Interviewer: The target is a DprA winged helix domain-containing protein from Nitrospira: MSTNAETAVLTVLEHQAPQTFEQLMALSGLSASQVLLVVDQLSRAGAVVLRKSGPDYSVALGGT

The starting nanobody, numbered sequentially like the target, is: QVQLQESGGGLVQAGGSLRLSCVASGRISEDNPFVWFRQAPGKERKFVAAILFDLPMYAESVKGRFTISRDNAKNTVHLQMNSLKPEDTAVYYCHSDDLELGKQYWGKGTQVTVSS

The predicted pose of the binder on its target:
């Protein structure tokens, strides 16, 4: 599990949320694969929450 | 070892539809993301759509027109492309990223040409 990729996603969301997956790619500099894997892991851990946003999802910090 | 093969490209008029398929040979973990990229002549390869399990992700330029889906039983990923525009003309590549093994897999690409 990459701590740097998790930190990058969480840092973006702490600054501004919700964000779509593509916005997370742009703001974090991570690849599509990295964003999907990290968000899936964080969601399963409760650190982020996914909400349907059109054909895909938006992402926010958990407990918000 | 693992090979990706795209199919379903072709020539279509603007407003039409195409369905691309990417079949993986060999064993691929179901928790590896699949990504579609495209590359127009003289341009950089660009992200189109990706999927991990049931989580889809789309580039803004295709959102609402393209739908990615995965058939785990057939080890296949699909890209349904509706309302096609001439700017969708490109070679479309299938890509899978196995971060556990540090391996990336690319297909050879399939040409999509949208005429007005």
């Amino acid at each position: 599990m990459s701590t740097n990729a998790e930190t990058a996603v969480l840092t973006v969301l702490e600054h501004q949320a919700p964000q779509t997956f593509e916005q997370l790619m742009a703001l974090s500099g991570l690849s599509a694969s990295q964003v999907l894997l990290v968000v899936d892991q964080l969601s399963r851990a409760g650190a982020v929450v996914l909400r349907k946003s059109g054909p895909d999802y938006s992402v926010a910090l958990g407990g918000t | 070892q693992v090979q990706l093969q795209e199919s379903g490209g072709g020539l279509v008029q603007a407003g039409g539809s195409l369905r691309l398929s990417c079949v993986a040979s060999g064993r691929i973990s179901e928790d590896n993301p699949f990504v579609w990229f495209r590359q127009a002549p003289g341009k950089e390869r660009k992200f189109v759509a990706a999927i991990l399990f049931d989580l889809p992700m789309y580039a803004e330029s295709v959102k609402g027109r393209f739908t990615i889906s995965r058939d785990n039983a057939k080890n296949t990923v699909h890209l349904q492309m509706n309302s096609l525009k001439p700017e969708d003309t490109a070679v479309y590549y299938c890509h899978s990223d196995d971060l556990e093994l540090g391996k990336q897999y690319w297909g050879k690409g399939t040409q999509v040409t949208v005429s007005s």

Designer: All structures and binding outcomes here are computed rather than measured.

Interviewer: The first variant changes the binder's CDR2 with Ile51→Leu, Phe53→Glu and Leu55→Met. On the target, Ile51 grazes Leu36, Phe53 rests against Asp40, and Leu55 meets Leu50 and Tyr57. Can it out-bind the starting design?

Designer: No, it is predicted to tie, so the start remains the running best. Glu53 forms a salt bridge with target Arg44, Met55 lies against target Phe21, Leu36, Asp40 and Tyr57, and binder Tyr58 gains a backbone hydrogen bond to target Asp56. These contacts bring no apparent net benefit.

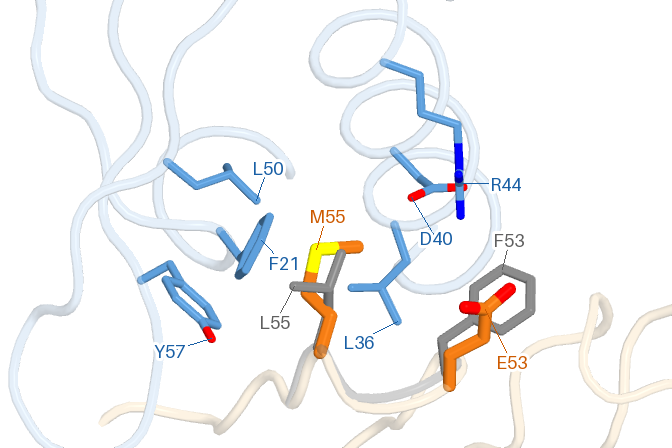
Leu55→Met and Phe53→Glu near target Asp40, Arg44 and Tyr57, with old side chains gray, new ones orange and target residues blue. Each close-up shows one of several predicted models, with close polar atoms joined by dashes; the description keeps to bonds found in a majority of the models.

Interviewer: Next come Leu52→Phe and Phe53→Leu. Leu52 sits against target Leu36, Leu37 and Asp40, and Phe53 shares that aspartate. For binding, is this an upgrade or a downgrade?

Designer: A predicted downgrade. Phe52 keeps the same partners, while Leu53 only brushes target Asp40 and Arg44. Looser packing at 53 may contribute, though the mutations aren't separated.

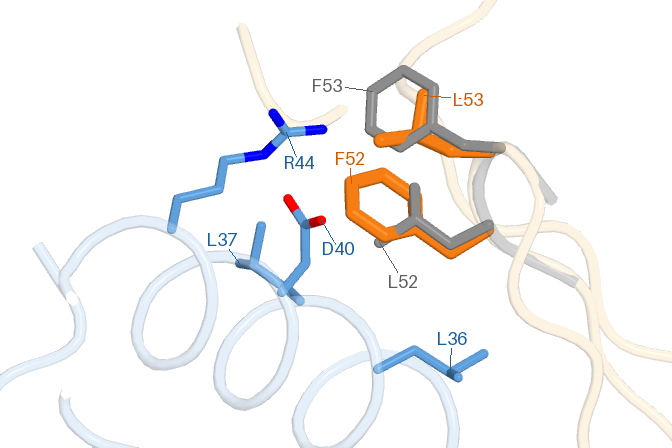
Leu52→Phe and Phe53→Leu with target Leu36, Leu37, Asp40 and Arg44.

Interviewer: Take Leu52→Asp, Leu55→Thr and Tyr58→Phe. Leu52 covers the target helix around Leu36, Leu55 meets target Leu50 and Tyr57, and Tyr58 touches target Pro55 and Asp56. Is this likely to harm binding?

Designer: Yes, it is predicted to be very harmful. No reliable pose emerges, so contacts can't explain it. Replacing two interface leucines with polar residues plausibly sacrifices hydrophobic burial.

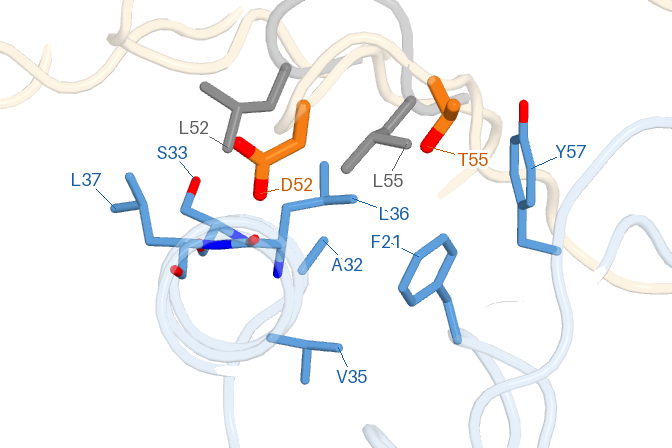
Leu52→Asp and Leu55→Thr overlaid on the earlier pose, near target Phe21, Leu36, Leu37 and Tyr57.

Interviewer: Consider Pro33→Lys in CDR1 with Ala50→Phe in CDR2. The proline contacts target Ser33 and Leu37, and the alanine just reaches target Ala32 and Leu36. Would this bind more weakly than the running best, or more strongly?

Designer: Much more weakly, the prediction says. The binder's placement is uncertain, but both replacements are bulkier and may crowd the target helix.

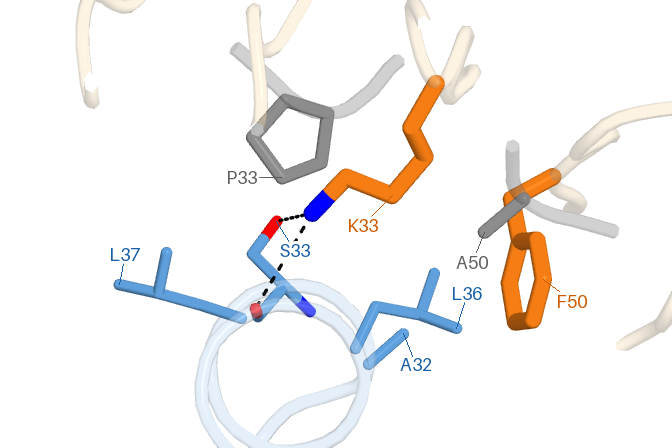
Pro33→Lys and Ala50→Phe with target Ala32, Ser33, Leu36 and Leu37.

Interviewer: How would you categorise the effect on affinity of Leu52→Asp with Pro56→Glu? Leu52 touches target Leu36, Leu37 and Asp40, while CDR2's Pro56 leans on target Asp56 and Tyr57.

Designer: Strongly affinity-reducing, as modelled. Asp52 retains target Leu36 but puts a negative charge near target Asp40, and Glu56 only skims target Phe21 and Tyr57. Repulsion and lost packing are likely contributors.

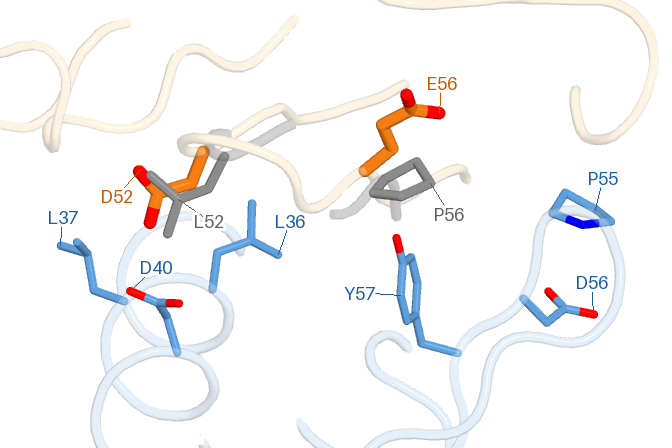
Leu52→Asp and Pro56→Glu with target Leu36, Asp40, Asp56 and Tyr57.

Interviewer: Predict how Ile51→Phe and Leu55→Tyr affect complex formation. Ile51 lightly touches target Leu36, and Leu55 lies on the target's strand residues Leu50 and Tyr57.

Designer: It is predicted to be heavily disfavoured. Tyr55 keeps those partners, Phe51 has no consistent contact, and the binder shifts. Its Asp31 gains a salt bridge to target Arg44 and its Pro33 trades target Ser33 for Leu36, while its Leu52 and Met57 lose target Leu37 and Met25, respectively. The larger rings may force a poorer fit.

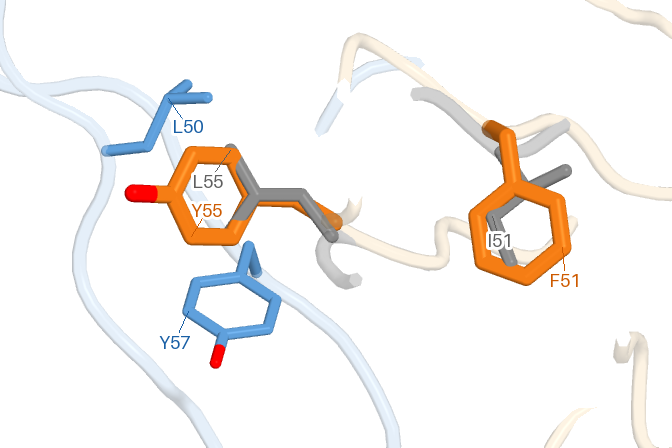
Leu55→Tyr and Ile51→Phe with target Leu50 and Tyr57, the old binder overlaid on the new pose.

Interviewer: At the same positions, with the same starting contacts, can Ile51→Met and Leu55→Met out-bind the running best?

Designer: No, this variant is predicted to fall far short. Met55 still meets target Leu50 and Tyr57, while Met51 makes no lasting contact. Met55 also appears in the first variant's tie, so suspicion falls on Met51 or the combination, but the contacts explain little.

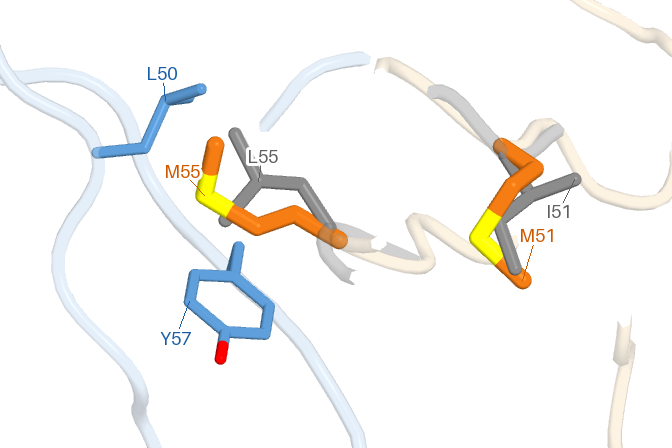
Leu55→Met and Ile51→Met with target Leu50 and Tyr57, the old binder overlaid on the new pose.

Interviewer: Pro33→Glu and Leu52→Pro replace two residues that both touch target Leu37. Upgrade or downgrade?

Designer: A large downgrade in predicted binding, with no dependable pose. Proline could distort the CDR2 backbone, and glutamate may sit poorly beside a leucine.

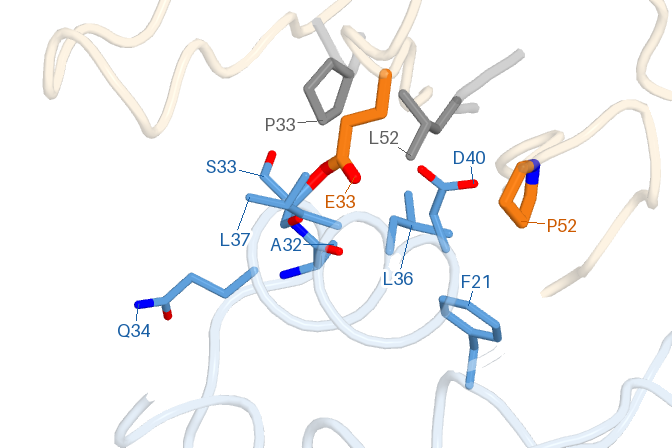
Leu52→Pro and Pro33→Glu with target Ser33, Leu36, Leu37 and Asp40.

Interviewer: Now Pro33→His, Ile51→Val and Met57→Val. The first two border the target helix at Leu37 and Leu36, and CDR2's Met57 nestles among target Phe21, Met25, Ala32 and Leu36. Is harm to binding likely?

Designer: Yes, severe harm is expected. The new contacts are uncertain. Valine may be too short to fill methionine's hydrophobic site, although any of the three mutations could matter.

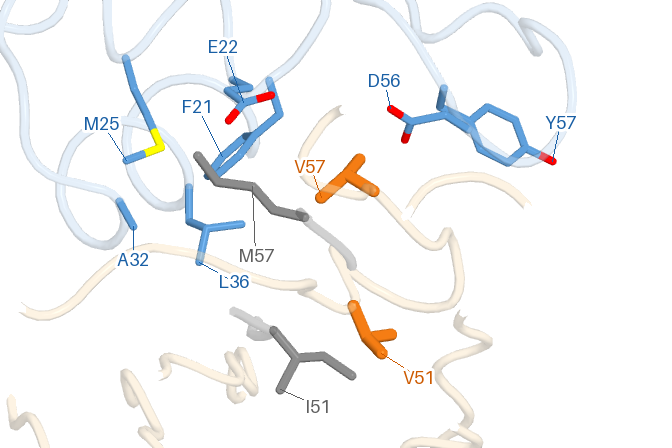
Met57→Val and Ile51→Val with target Phe21, Met25, Ala32 and Leu36.

Interviewer: What about Asp31→Tyr and Pro33→Trp in CDR1, plus Ala59→Tyr in CDR2? Asp31 grazes target Leu37, Pro33 meets target Ser33 and Leu37, and Ala59 brushes target Glu22. Weaker or stronger?

Designer: Far weaker, by prediction, and without a trustworthy pose. Three large aromatic side chains may need more room than is available.

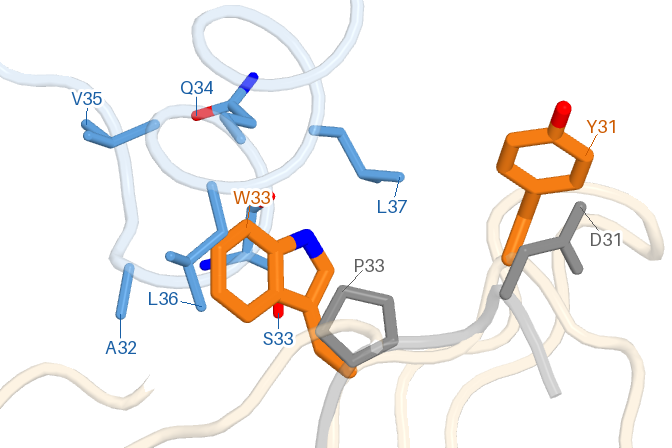
Pro33→Trp and Asp31→Tyr overlaid on the earlier pose, near target Ser33, Leu36 and Leu37.

Interviewer: Categorise Pro33→Val with Pro56→Thr. The first proline rests on target Ser33 and Leu37, the second on target Asp56 and Tyr57.

Designer: Affinity-enhancing, as computed, so both mutations enter the running best. Val33 keeps target Ser33, and Thr56 just reaches target Phe21 and Tyr57. Elsewhere, binder Asp54 gains a backbone hydrogen bond to target Tyr57, and binder Leu55 and Met57 add target Asp40 and Glu22, respectively. Binder Glu60 loses its backbone hydrogen bond to target Glu22 but also escapes that like charge. Removing the prolines may let the loops settle better, though neither mutation can be credited alone.

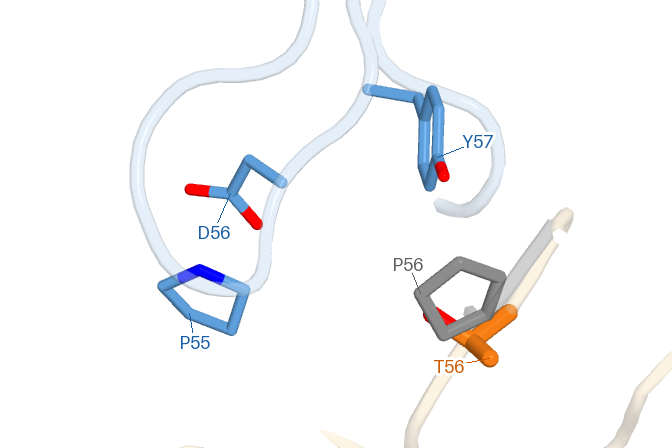
Pro56→Thr with target Pro55, Asp56 and Tyr57.

Interviewer: On that background, predict complex formation for Asp54→Glu, Thr56→Tyr and Tyr58→Ala. Asp54 and Thr56 have the contacts you just described, and Tyr58 now touches target Pro55 and makes a backbone hydrogen bond to target Glu22.

Designer: It is predicted to be essentially unaffected, so the running best stands. Glu54 keeps its backbone bond, Tyr56 lies against target Lys52 and Tyr57 and hydrogen-bonds to the lysine, and Ala58 scarcely reaches target Glu22. Gains at 56 may offset losses at 58.

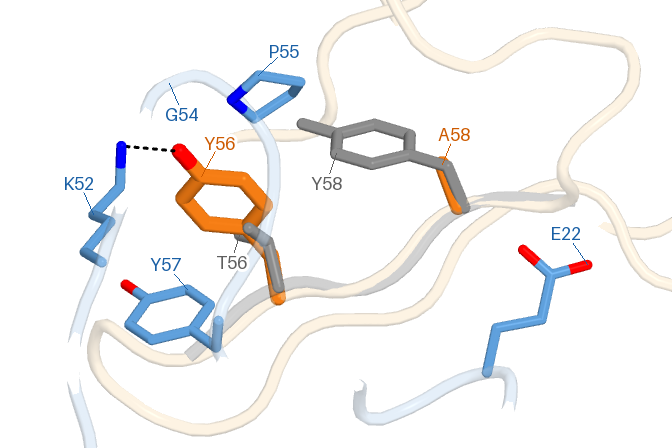
Thr56→Tyr and Tyr58→Ala with target Glu22, Lys52, Pro55 and Tyr57.

Interviewer: Val33→Tyr, Thr56→Ser and Tyr58→Val alter residues beside target Ser33, Tyr57 and Pro55, respectively. Can this variant out-bind the running best?

Designer: No, its predicted binding falls well short, and no pose is convincing. Tyr33 would fit the pattern of large residues faring badly there, though none appears as a lone mutation.

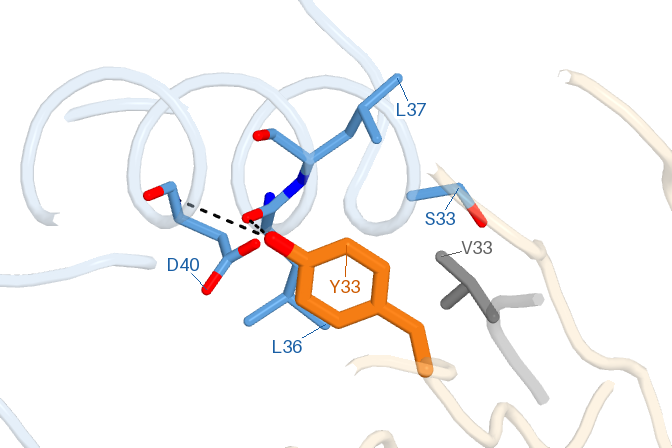
Val33→Tyr with target Ser33, Leu36, Leu37 and Asp40.

Interviewer: Next are Thr56→Asn and, in CDR3, Asp97→Asn. Thr56 skims target Phe21 and Tyr57, while Asp97 touches and hydrogen-bonds to target Ser33. An upgrade or a downgrade?

Designer: A steep predicted downgrade. Asn97 keeps the contact without the hydrogen bond, and Asn56 makes only glancing contacts. Binder Val33 gains target Leu37, but binder Phe47 loses target Met25, and binder Leu99 loses target Ser33 and Gln34. Aspartate's charged group may anchor CDR3 better than a neutral amide, though Asn56 could share the blame.

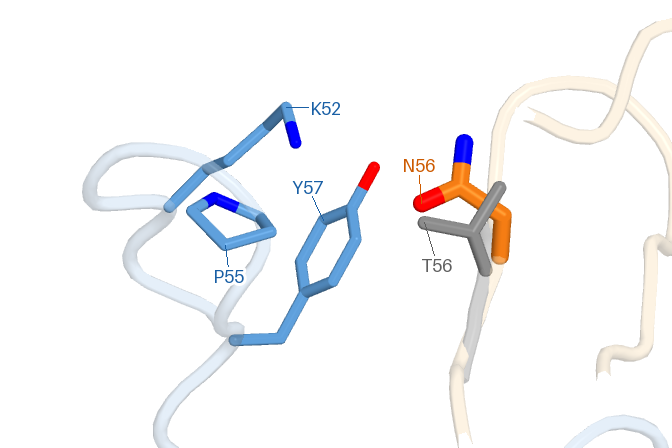
Thr56→Asn with target Lys52, Pro55 and Tyr57.

Interviewer: Is Asp31→Ser with Ala50→Leu likely to hurt binding? Asp31 brushes target Leu37, and Ala50 lightly touches target Ala32 and Leu36.

Designer: Yes, it is expected to hurt badly. The pose is unresolved, but leucine, like phenylalanine earlier, may overfill the space at 50.

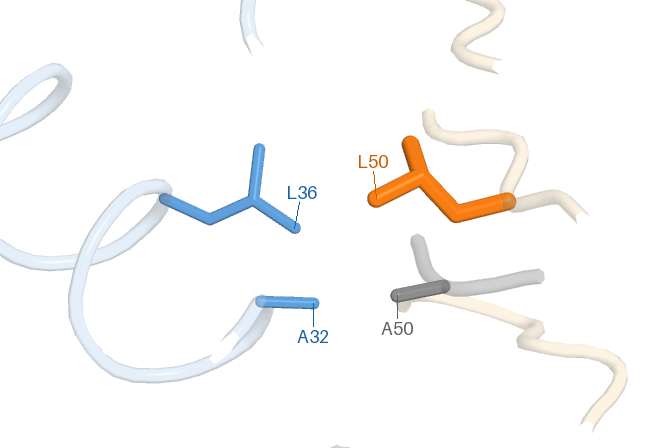
Ala50→Leu with target Ala32 and Leu36.

Interviewer: Take Ala50→Thr, Leu55→Val and Tyr58→Arg. Ala50 borders target Ala32 and Leu36, Leu55 contacts target Phe21, Asp40, Leu50 and Tyr57, and Tyr58 meets target Glu22 and Pro55. Weaker or stronger?

Designer: Much weaker, as modelled, with no clear placement to inspect. Even threonine may crowd position 50, and valine may lack leucine's reach.

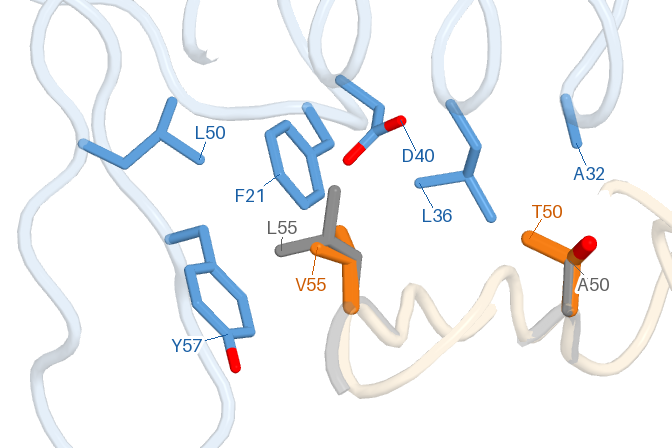
Leu55→Val and Ala50→Thr overlaid on the earlier pose, near target Phe21, Ala32, Leu36 and Tyr57.

Interviewer: Categorise Asp31→Ser, Phe53→Lys and Lys103→Leu. Asp31 grazes target Leu37, Phe53 rests on target Asp40, and CDR3's Lys103 has no persistent target contact.

Designer: Affinity-enhancing in the prediction, and all three are carried forward. Lys53 stays against target Asp40 and adds a salt bridge to it, despite the like charge of target Arg44 nearby. Ser31 still only grazes target Leu37, and Leu103 finds no steady partner. The salt bridge is the most visible explanation, but it isn't isolated. Ser31's presence here also points to Ala50→Leu as the problem in their earlier pairing.

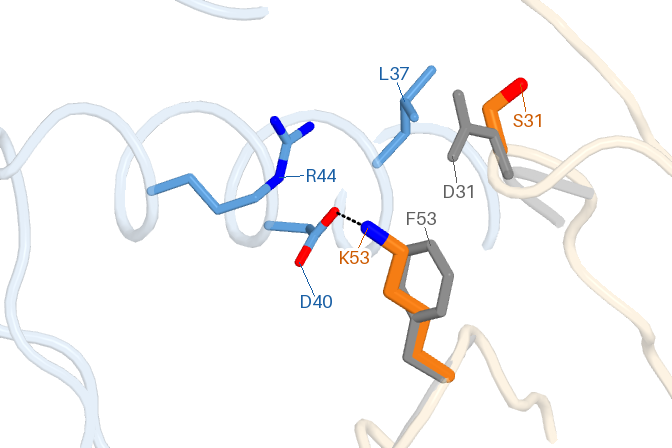
Phe53→Lys and Asp31→Ser with target Leu37, Asp40 and Arg44.

Interviewer: Which design is best overall?

Designer: The one carrying Asp31→Ser, Pro33→Val, Phe53→Lys, Pro56→Thr and Lys103→Leu. It is predicted to bind far better than the start, with a confidently modelled interface.

Its sequence is: QVQLQESGGGLVQAGGSLRLSCVASGRISESNVFVWFRQAPGKERKFVAAILKDLTMYAESVKGRFTISRDNAKNTVHLQMNSLKPEDTAVYYCHSDDLELGLQYWGKGTQVTVSS

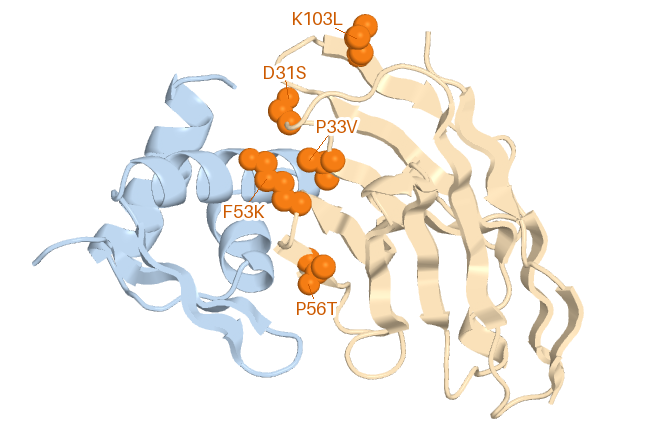
The whole final complex, target pale blue and binder pale orange, with side chains that differ from the start as orange spheres.

Interviewer: What does this target want from a binder?

Designer: The predictions favour a hydrophobic core. Binder Leu52 covers target Leu36 and Leu37, binder Leu55 reaches target Phe21, Leu50 and Tyr57, and binder Met57 and framework Phe47 share target Met25 and Ala32. CDR3's Leu99 extends that cover along the helix.

Around the core, they favour matched polar groups. Binder Lys53 pairs with target Asp40, and framework Lys63 with target Glu22 and Asp56. Binder Asp97 and Glu100 hydrogen-bond to target Ser33 and Gln41, while binder Asp54 and Tyr58 make backbone bonds to target Tyr57 and Glu22.

They also favour compact binder residues facing the helix, with valine at 33 and alanine at 50, while 56 can accommodate threonine or tyrosine. They argue against large or charged residues at 33, extra bulk at 50, phenylalanine or methionine at 51, aspartate or proline at 52, shorter side chains at 55 and 57, and losing the aspartate at 97. Because every variant combines mutations, each of these preferences remains an inference.